The surface this binder covers on its target, a Peptidase S24-like protein, is a stretch of β-strands and neighboring loops where leucines and exposed tryptophans lie among many arginines. The 94-residue minibinder lays its long N-terminal loop along the strands and sets its first and third helices against the tryptophans. All structures and binding outcomes here are computed predictions, with no assay behind them.

Target sequence: MKSLGRWPWRRLLVRGPSMVPTLRDRDVVLLRLRGSVRQGDVALVRWAQRPGQLSVKRALRRDGDGWHVEGDNAFGSTDSRELGPAEVLGVIRWRLWPKPGRLR

Starting binder: NELVEVDGFTEEDLGEFEETEETELNGRRKLRLSNAIARDMKAVAAANGSITEAEARAIFDRNTAGIDESDPKGRKFKRMLYGVMEHALQQLNQ

This is the structural model for those sequences.
Amino acid sequence: MKSLGRWPWRRLLVRGPSMVPTLRDRDVVLLRLRGSVRQGDVALVRWAQRPGQLSVKRALRRDGDGWHVEGDNAFGSTDSRELGPAEVLGVIRWRLWPKPGRLR
Amino acid sequence: NELVEVDGFTEEDLGEFEETEETELNGRRKLRLSNAIARDMKAVAAANGSITEAEARAIFDRNTAGIDESDPKGRKFKRMLYGVMEHALQQLNQ
Repeated sequence: MKSLGRWPWRRLLVRGPSMVPTLRDRDVVLLRLRGSVRQGDVALVRWAQRPGQLSVKRALRRDGDGWHVEGDNAFGSTDSRELGPAEVLGVIRWRLWPKPGRLR
Repeated sequence: NELVEVDGFTEEDLGEFEETEETELNGRRKLRLSNAIARDMKAVAAANGSITEAEARAIFDRNTAGIDESDPKGRKFKRMLYGVMEHALQQLNQ
């Protein structure tokens, strides 16, 4: 695998409510793989204890080699509060559908 | 508990990338073209009460005509936009 990873942009379909109101189920967003994550970014993440499960959460602070991440939904999210630090796989800053725009 | 779907994601995407250009500016550029397609599709659906596959394809074709398909990045971008158009078409006709 040499040159395939040079184009880092992907289309991502959001599932579930954990990022409400920032992102809703079935939002389509623009993912940047392996971009530099900053405090407050929305990120694609994964936990080592749940291989094969990718999630979208907000990166709040570095925590060891990963990040402490939380969902924006005030009524519930399974995230670093239960699972500990997550590996950040990419960043998400733009929704493409249904309401195109920059995420806050 | 929540799973997301990433179009075209493979184990190779867990590897390293060389970052050589401004991510924010490139993201805004990609948003503009996707937004133009979405805006036009919504306008047709609003005017006609629905949107046909042929109308969606015409919108897609005219907005993507400038993408250089001899460039692999151009082909990947066009494929991504096509996926957004298909998703939008399905939702507008529900």

Each variant is built on the running best, initially the starting binder, and compared with it. Substitutions are always in the binder.

What does L31V do in the first helix?

Prediction: It is computed to be favorable. Binder Leu31 touches target Trp94, Pro100 and Gly101, while the shorter valine keeps only Trp94. Elsewhere, binder Glu16 and Met80 pick up target Arg6 and Trp7, respectively, so a compact side chain may let the binder settle differently. L31V is carried forward.

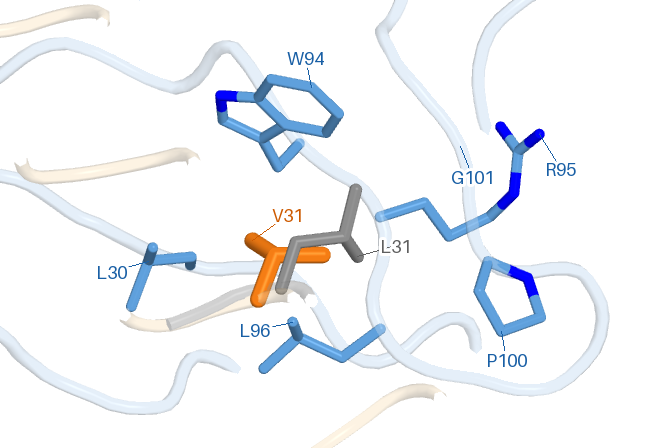
L31V near target Trp94, Pro100 and Gly101, with the old side chain gray, the new one orange and target residues blue. Throughout, dashed lines are the polar contacts of just the one model drawn; the discussion ignores those that don't recur across predictions.

How does E18V/H87V fare?

Prediction: Computed binding goes down sharply. Binder Glu18, in the loop, only grazes the target, whereas His87 in the third helix hydrogen-bonds to the backbone of target Arg26 and rests against Val28 and Trp97. Losing the histidine's contacts is a plausible cause, but the variant cannot be placed reliably, and neither substitution is tested alone.

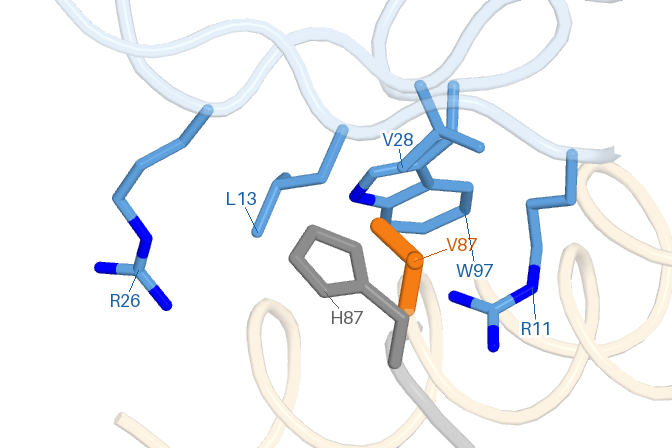
H87V near target Arg26, Val28 and Trp97, with the variant overlaid on the earlier design's pose.

What if E24R reverses a charge in the first helix?

Prediction: The substitution is predicted to be very harmful. Binder Glu24 forms a salt bridge with target Arg102, and with arginine in its place no trustworthy arrangement of the complex emerges. Repulsion from this arginine-rich surface is a likely reason.

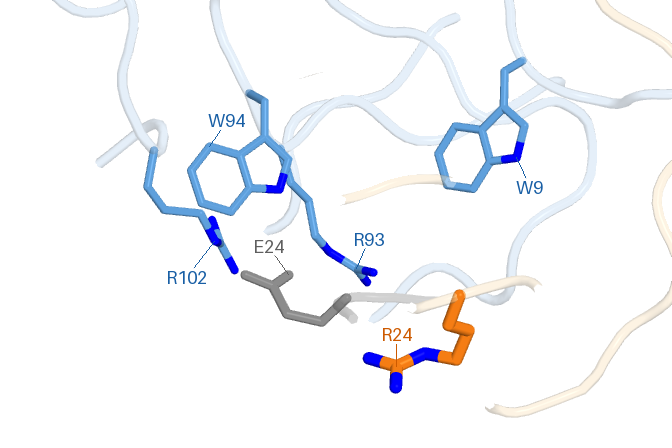
E24R near target Arg93, Trp94 and Arg102, with the variant overlaid on the earlier design's pose.

What comes of F17Y/K30I?

Prediction: Predicted affinity rises, and both substitutions join the running best. In the binder's loop, Tyr17 keeps phenylalanine's contacts with target Arg6, Trp7, Pro8, Leu33 and Arg34. In its first helix, Ile30 meets target Trp7, Trp9 and Leu30, as lysine did. That greasy patch may prefer an uncharged partner, and binder Thr23 also gains contact with target Pro8 and Trp9, but the credit belongs to the pair.

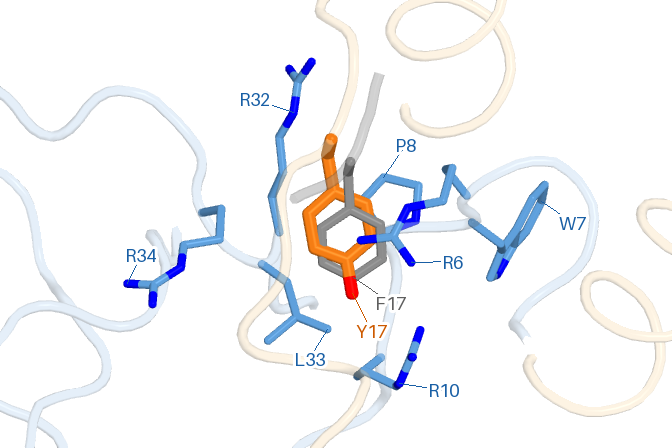
F17Y among target Arg6, Trp7, Pro8, Leu33 and Arg34.

Does E2I matter near the start of the loop?

Prediction: Computed binding stays about level. Binder Glu2 touches target Ser18 and pairs with Lys57, whereas isoleucine leans on target Arg15. The salt bridge appears dispensable, and the running best stands.

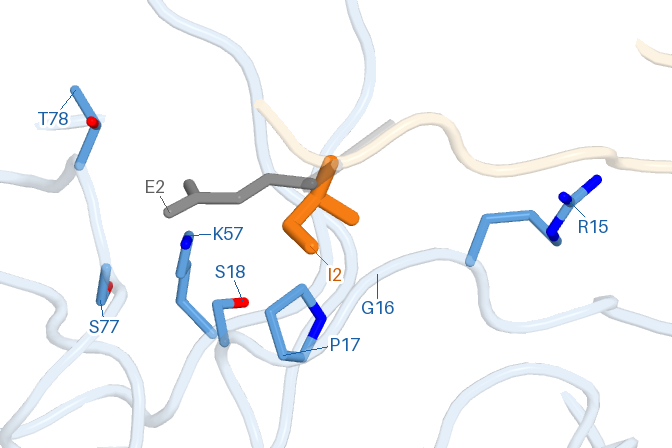
E2I beside target Arg15, Ser18 and Lys57.

What happens when V6I/D7E lengthens two neighbors in the loop?

Prediction: The pair is predicted to be harmless, with no gain. Binder Ile6 retains target Arg10, Leu12 and Leu44 but loses Leu31. Binder Glu7 keeps aspartate's salt bridge to target Arg11, though not its backbone hydrogen bond. New backbone pairing between binder Leu3 and target Arg15 may compensate.

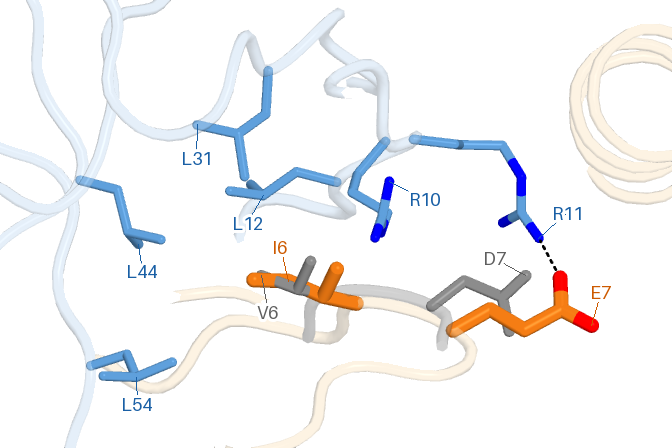
V6I/D7E alongside target Arg10, Arg11, Leu12 and Leu44.

How about E19D/A38S?

Prediction: Predicted affinity hardly moves. Binder Glu19 sits at the fringe of the interface, and aspartate at this loop position forms a salt bridge with target Arg32. In the binder's first helix, Ser38 lies against target Trp97 as alanine did, suggesting that either small side chain fits.

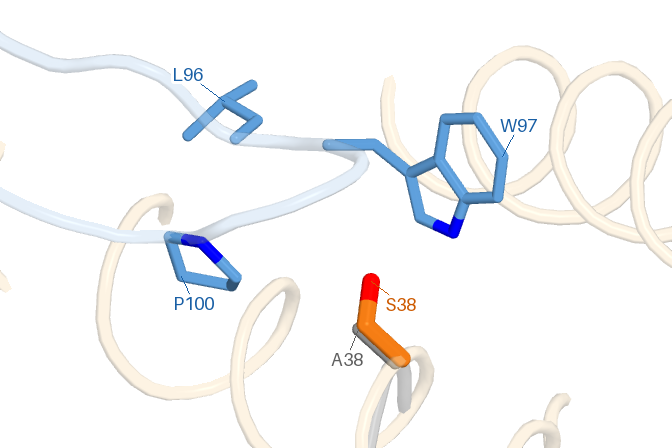
A38S next to target Leu96, Trp97 and Pro100.

What does A88M bring to the third helix?

Prediction: It is computed to be neutral. Alanine and methionine both contact target Trp97. Binder Val84 gains contact with target Arg11, while binder His87 loses its hydrogen bond to target Arg26, so the extra bulk seems mostly to trade one interaction for another.

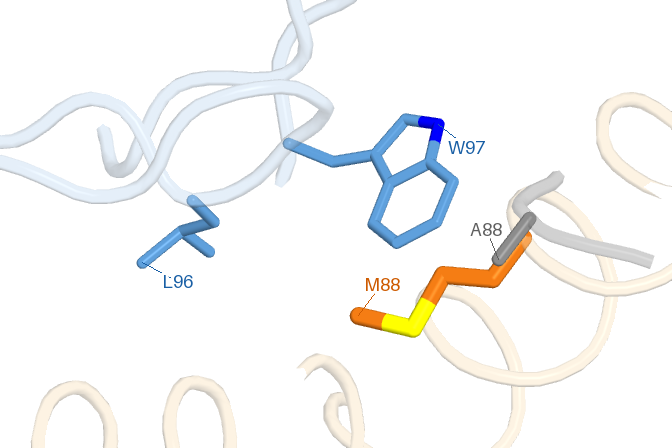
A88M beside target Leu96 and Trp97.

Where does E12R/F77M lead?

Prediction: Computed binding goes up, making this the running best. Binder Glu12 only brushes target Arg6, while Arg12 hydrogen-bonds to it through the loop's backbone. In the binder's third helix, Met77 takes over phenylalanine's contact with target Trp7. A better-seated loop or a more pliable partner for the tryptophan could be responsible, and the two are not separated.

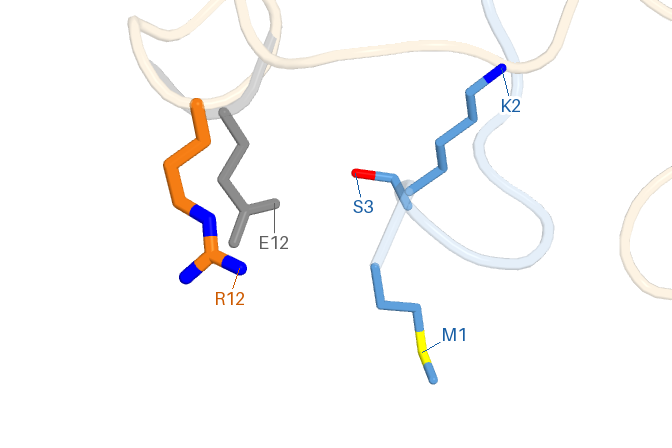
E12R with target Met1, Lys2 and Ser3.

What is the effect of L3T/K76A?

Prediction: Predicted affinity is essentially unchanged. Like leucine, binder Thr3 touches target Gln53, and its hydroxyl adds a hydrogen bond to the backbone of target Leu54. Neighboring binder Glu2 loses its hydrogen bonds to target Ser18, perhaps offsetting that. In the third helix, binder Ala76 still reaches target Trp7 without lysine's long chain.

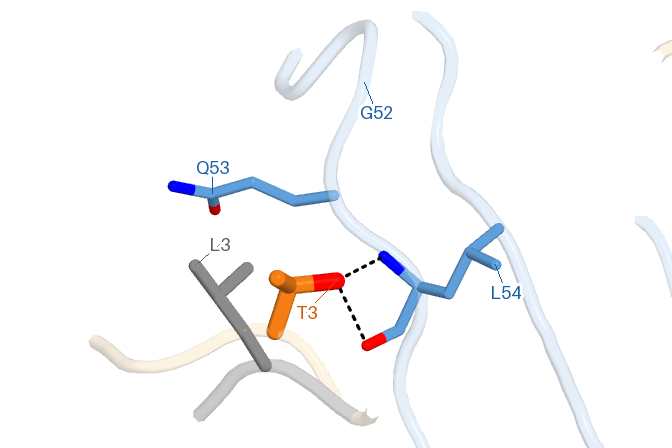
L3T near target Gly52, Gln53 and Leu54.

How does the complex respond to E19D/S34R?

Prediction: The pair is computed to be unfavorable. Binder Asp19 preserves glutamate's salt bridge with target Arg32. In the first helix, binder Arg34 keeps serine's contact with target Leu96, reaches Pro100 and hydrogen-bonds to the backbones of Leu96 and Pro98. However, binder Asn35 lets go of target Pro100, and binder His87 loses its bond to target Arg26. The long, charged side chain may unsettle its neighbors, though it is not tested alone.

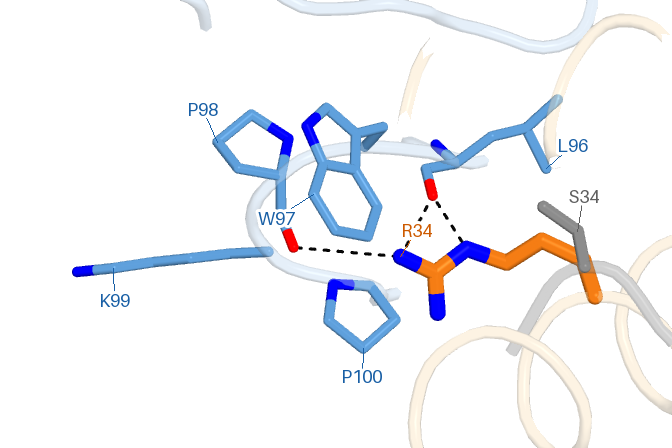
S34R beside target Leu96, Pro98 and Pro100.

What does L3N change in the loop?

Prediction: Computed binding holds steady. Binder Asn3 exchanges leucine's contact with target Gln53 for a hydrogen bond to the backbone of target Leu54. As with threonine, a polar side chain seems to serve about as well as a greasy one.

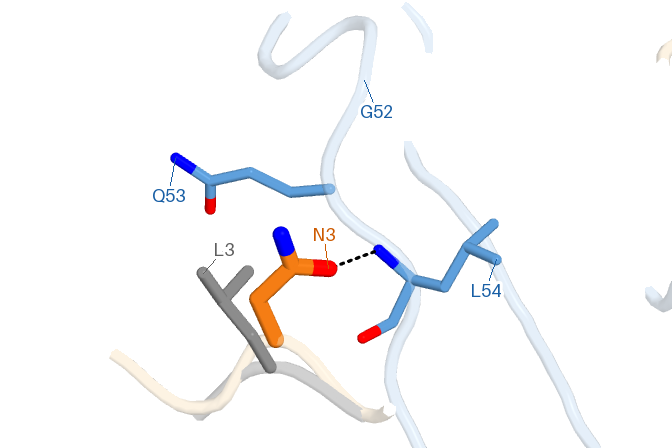
L3N near target Gly52, Gln53 and Leu54.

What if E5L/G83E removes one acid and adds another?

Prediction: The combination is computed to be neutral. Binder Leu5 keeps the loop's backbone pairing and packing with target Leu13 but gives up glutamate's salt bridge to Arg15. In the third helix, binder Glu83 forms a salt bridge with target Arg11, which glycine scarcely reached. The effects could cancel, or both could be small.

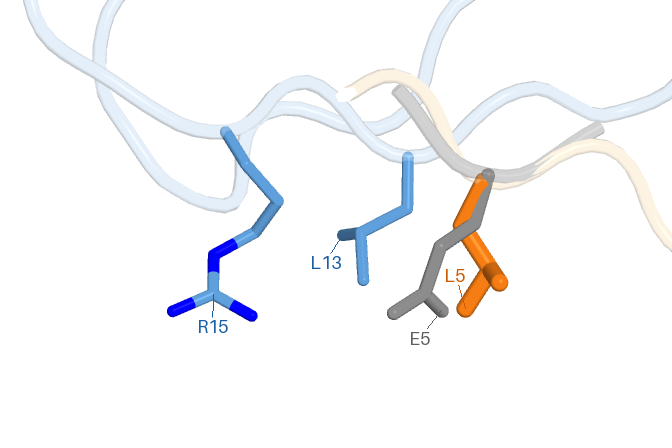
E5L, from the paired variant, beside target Leu13 and Arg15.

And what does E5L do alone?

Prediction: It is predicted to be harmless, though no improvement. Again the contacts with target Leu13 survive and the salt bridge to target Arg15 goes. That bridge therefore seems to contribute little, leaving G83E little to make up for in the previous variant.

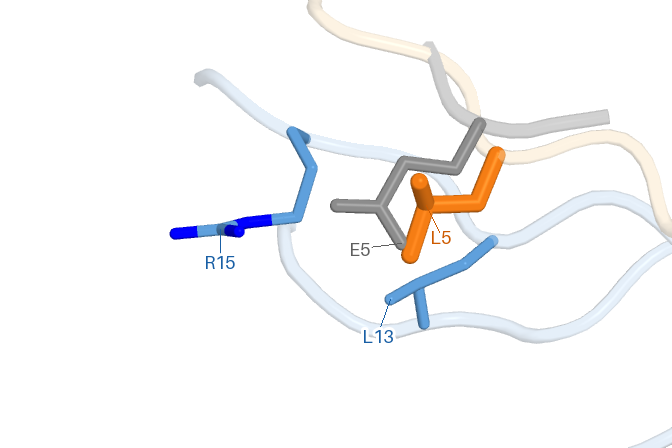
E5L on its own, beside target Leu13 and Arg15.

How does V84D play out in the third helix?

Prediction: Predicted affinity stays about where it was. Binder Val84 makes only glancing contact with the target, whereas aspartate forms a salt bridge with target Arg11. Binder Asp7 meanwhile loses its salt bridge and backbone bond to that arginine, which appears simply to change partners.

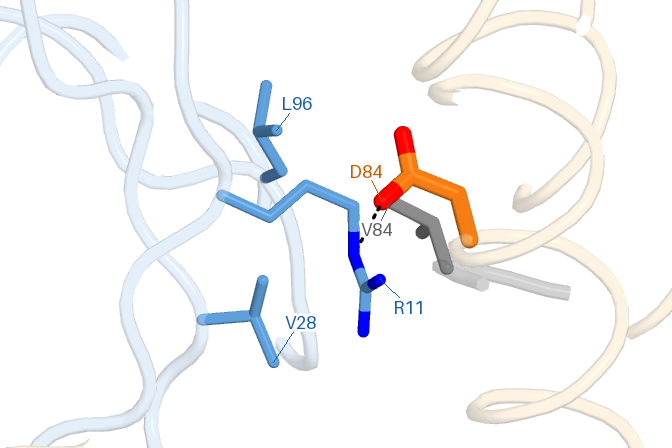
V84D near target Arg11, Val28 and Leu96.

What follows from N26I/K73L?

Prediction: Predicted affinity falls. Binder Ile26 in the first helix and Leu73 in the third both touch target Trp7, as their polar predecessors did, but lysine's contact with target Gly5 disappears. Binder Met77 also comes away from target Trp7. Disturbed packing around that ring may outweigh new contacts with target Leu96 and Pro100, although neither substitution can be singled out.

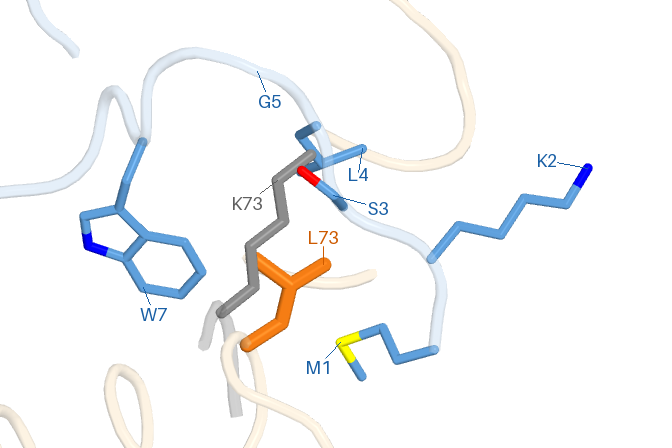
K73L near target Leu4, Gly5 and Trp7.

Does G83H make a difference?

Prediction: Computed binding is much the same. Histidine rests against target Arg11, largely beyond glycine's reach, and binder Val84 joins it. As with glutamate here, added contact with this arginine brings no evident benefit.

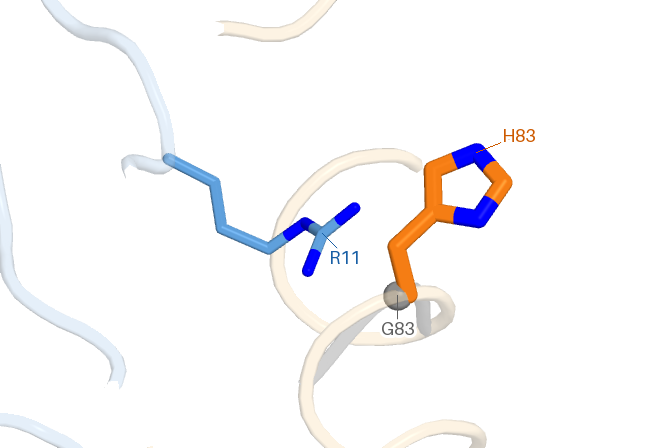
G83H next to target Arg11.

What results from N1Q/S34F?

Prediction: The pair is computed to be neutral. At the binder's tip, Gln1 meets target Pro17, whereas asparagine made little contact, but binder Glu2 loses that proline. Binder Phe34 adds target Trp97 to serine's contact with Leu96. Since a ring fits here, bulk alone seems unlikely to explain the E19D/S34R result.

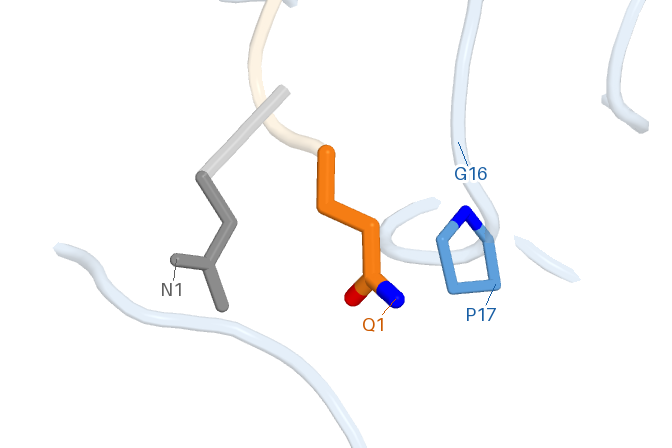
N1Q near target Gly16 and Pro17, with the old binder overlaid on the new pose.

How does N35A/H87F compare?

Prediction: It is predicted to be harmless, and the running best stays. Binder Ala35 keeps asparagine's contact with target Pro100. Binder Phe87 loses histidine's hydrogen bond to target Arg26 but retains Val28 and Trp97 and adds Leu13. Set beside E18V/H87V, this suggests that a ring here matters more than the hydrogen bond, though both variants carry a second substitution.

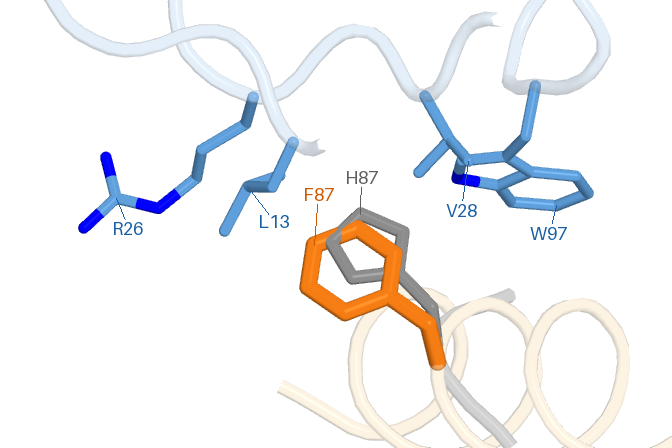
H87F among target Leu13, Arg26, Val28 and Trp97.

The best design overall carries E12R/F17Y/K30I/L31V/F77M. Its predicted binding is far better than the starting binder's, and its interface is modelled with confidence.

Final binder: NELVEVDGFTERDLGEYEETEETELNGRRIVRLSNAIARDMKAVAAANGSITEAEARAIFDRNTAGIDESDPKGRKMKRMLYGVMEHALQQLNQ

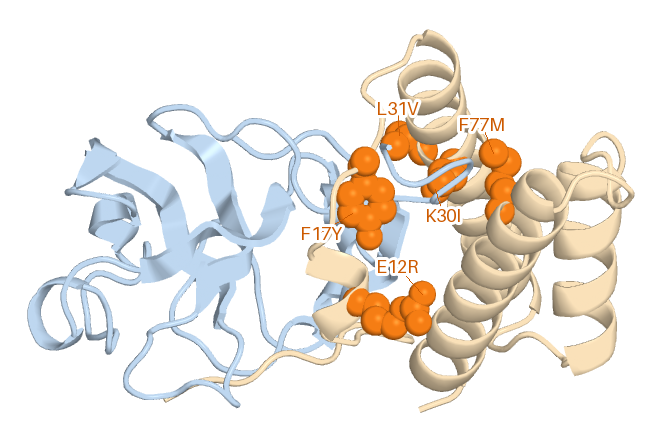
The final complex, with the target pale blue, the binder pale orange and the side chains changed by E12R/F17Y/K30I/L31V/F77M as orange spheres.

So what does this target want? Along its strands, the predictions favor an extended binder loop that pairs backbone to backbone with target Arg11, Leu13 and Leu54, supported by hydrophobic binder residues Val4, Val6, Phe9 and Leu14. An aromatic side chain at binder position 17 lies among target Arg6, Pro8 and Leu33. The binder's first few positions tolerate varied chemistry.

In the helices, the predictions favor modest hydrophobic side chains against the target's tryptophans: binder Val31 on Trp94, Ile30 on Trp7 and Trp9, and Met77 on Trp7. Only the valine is tested alone, since Ile30 arrives with Tyr17 and Met77 with Arg12. Binder Ala38, Lys42, His87, Ala88, Gln91 and Leu92 surround target Trp97, and a ring at position 87 looks worth keeping.

The predictions also favor leaving binder position 24 acidic, facing the target's arginines, though extra salt bridges to target Arg11 add little. They argue most strongly against arginine at position 24 and against E18V/H87V, and also against E19D/S34R and the greasier N26I/K73L pair around target Trp7.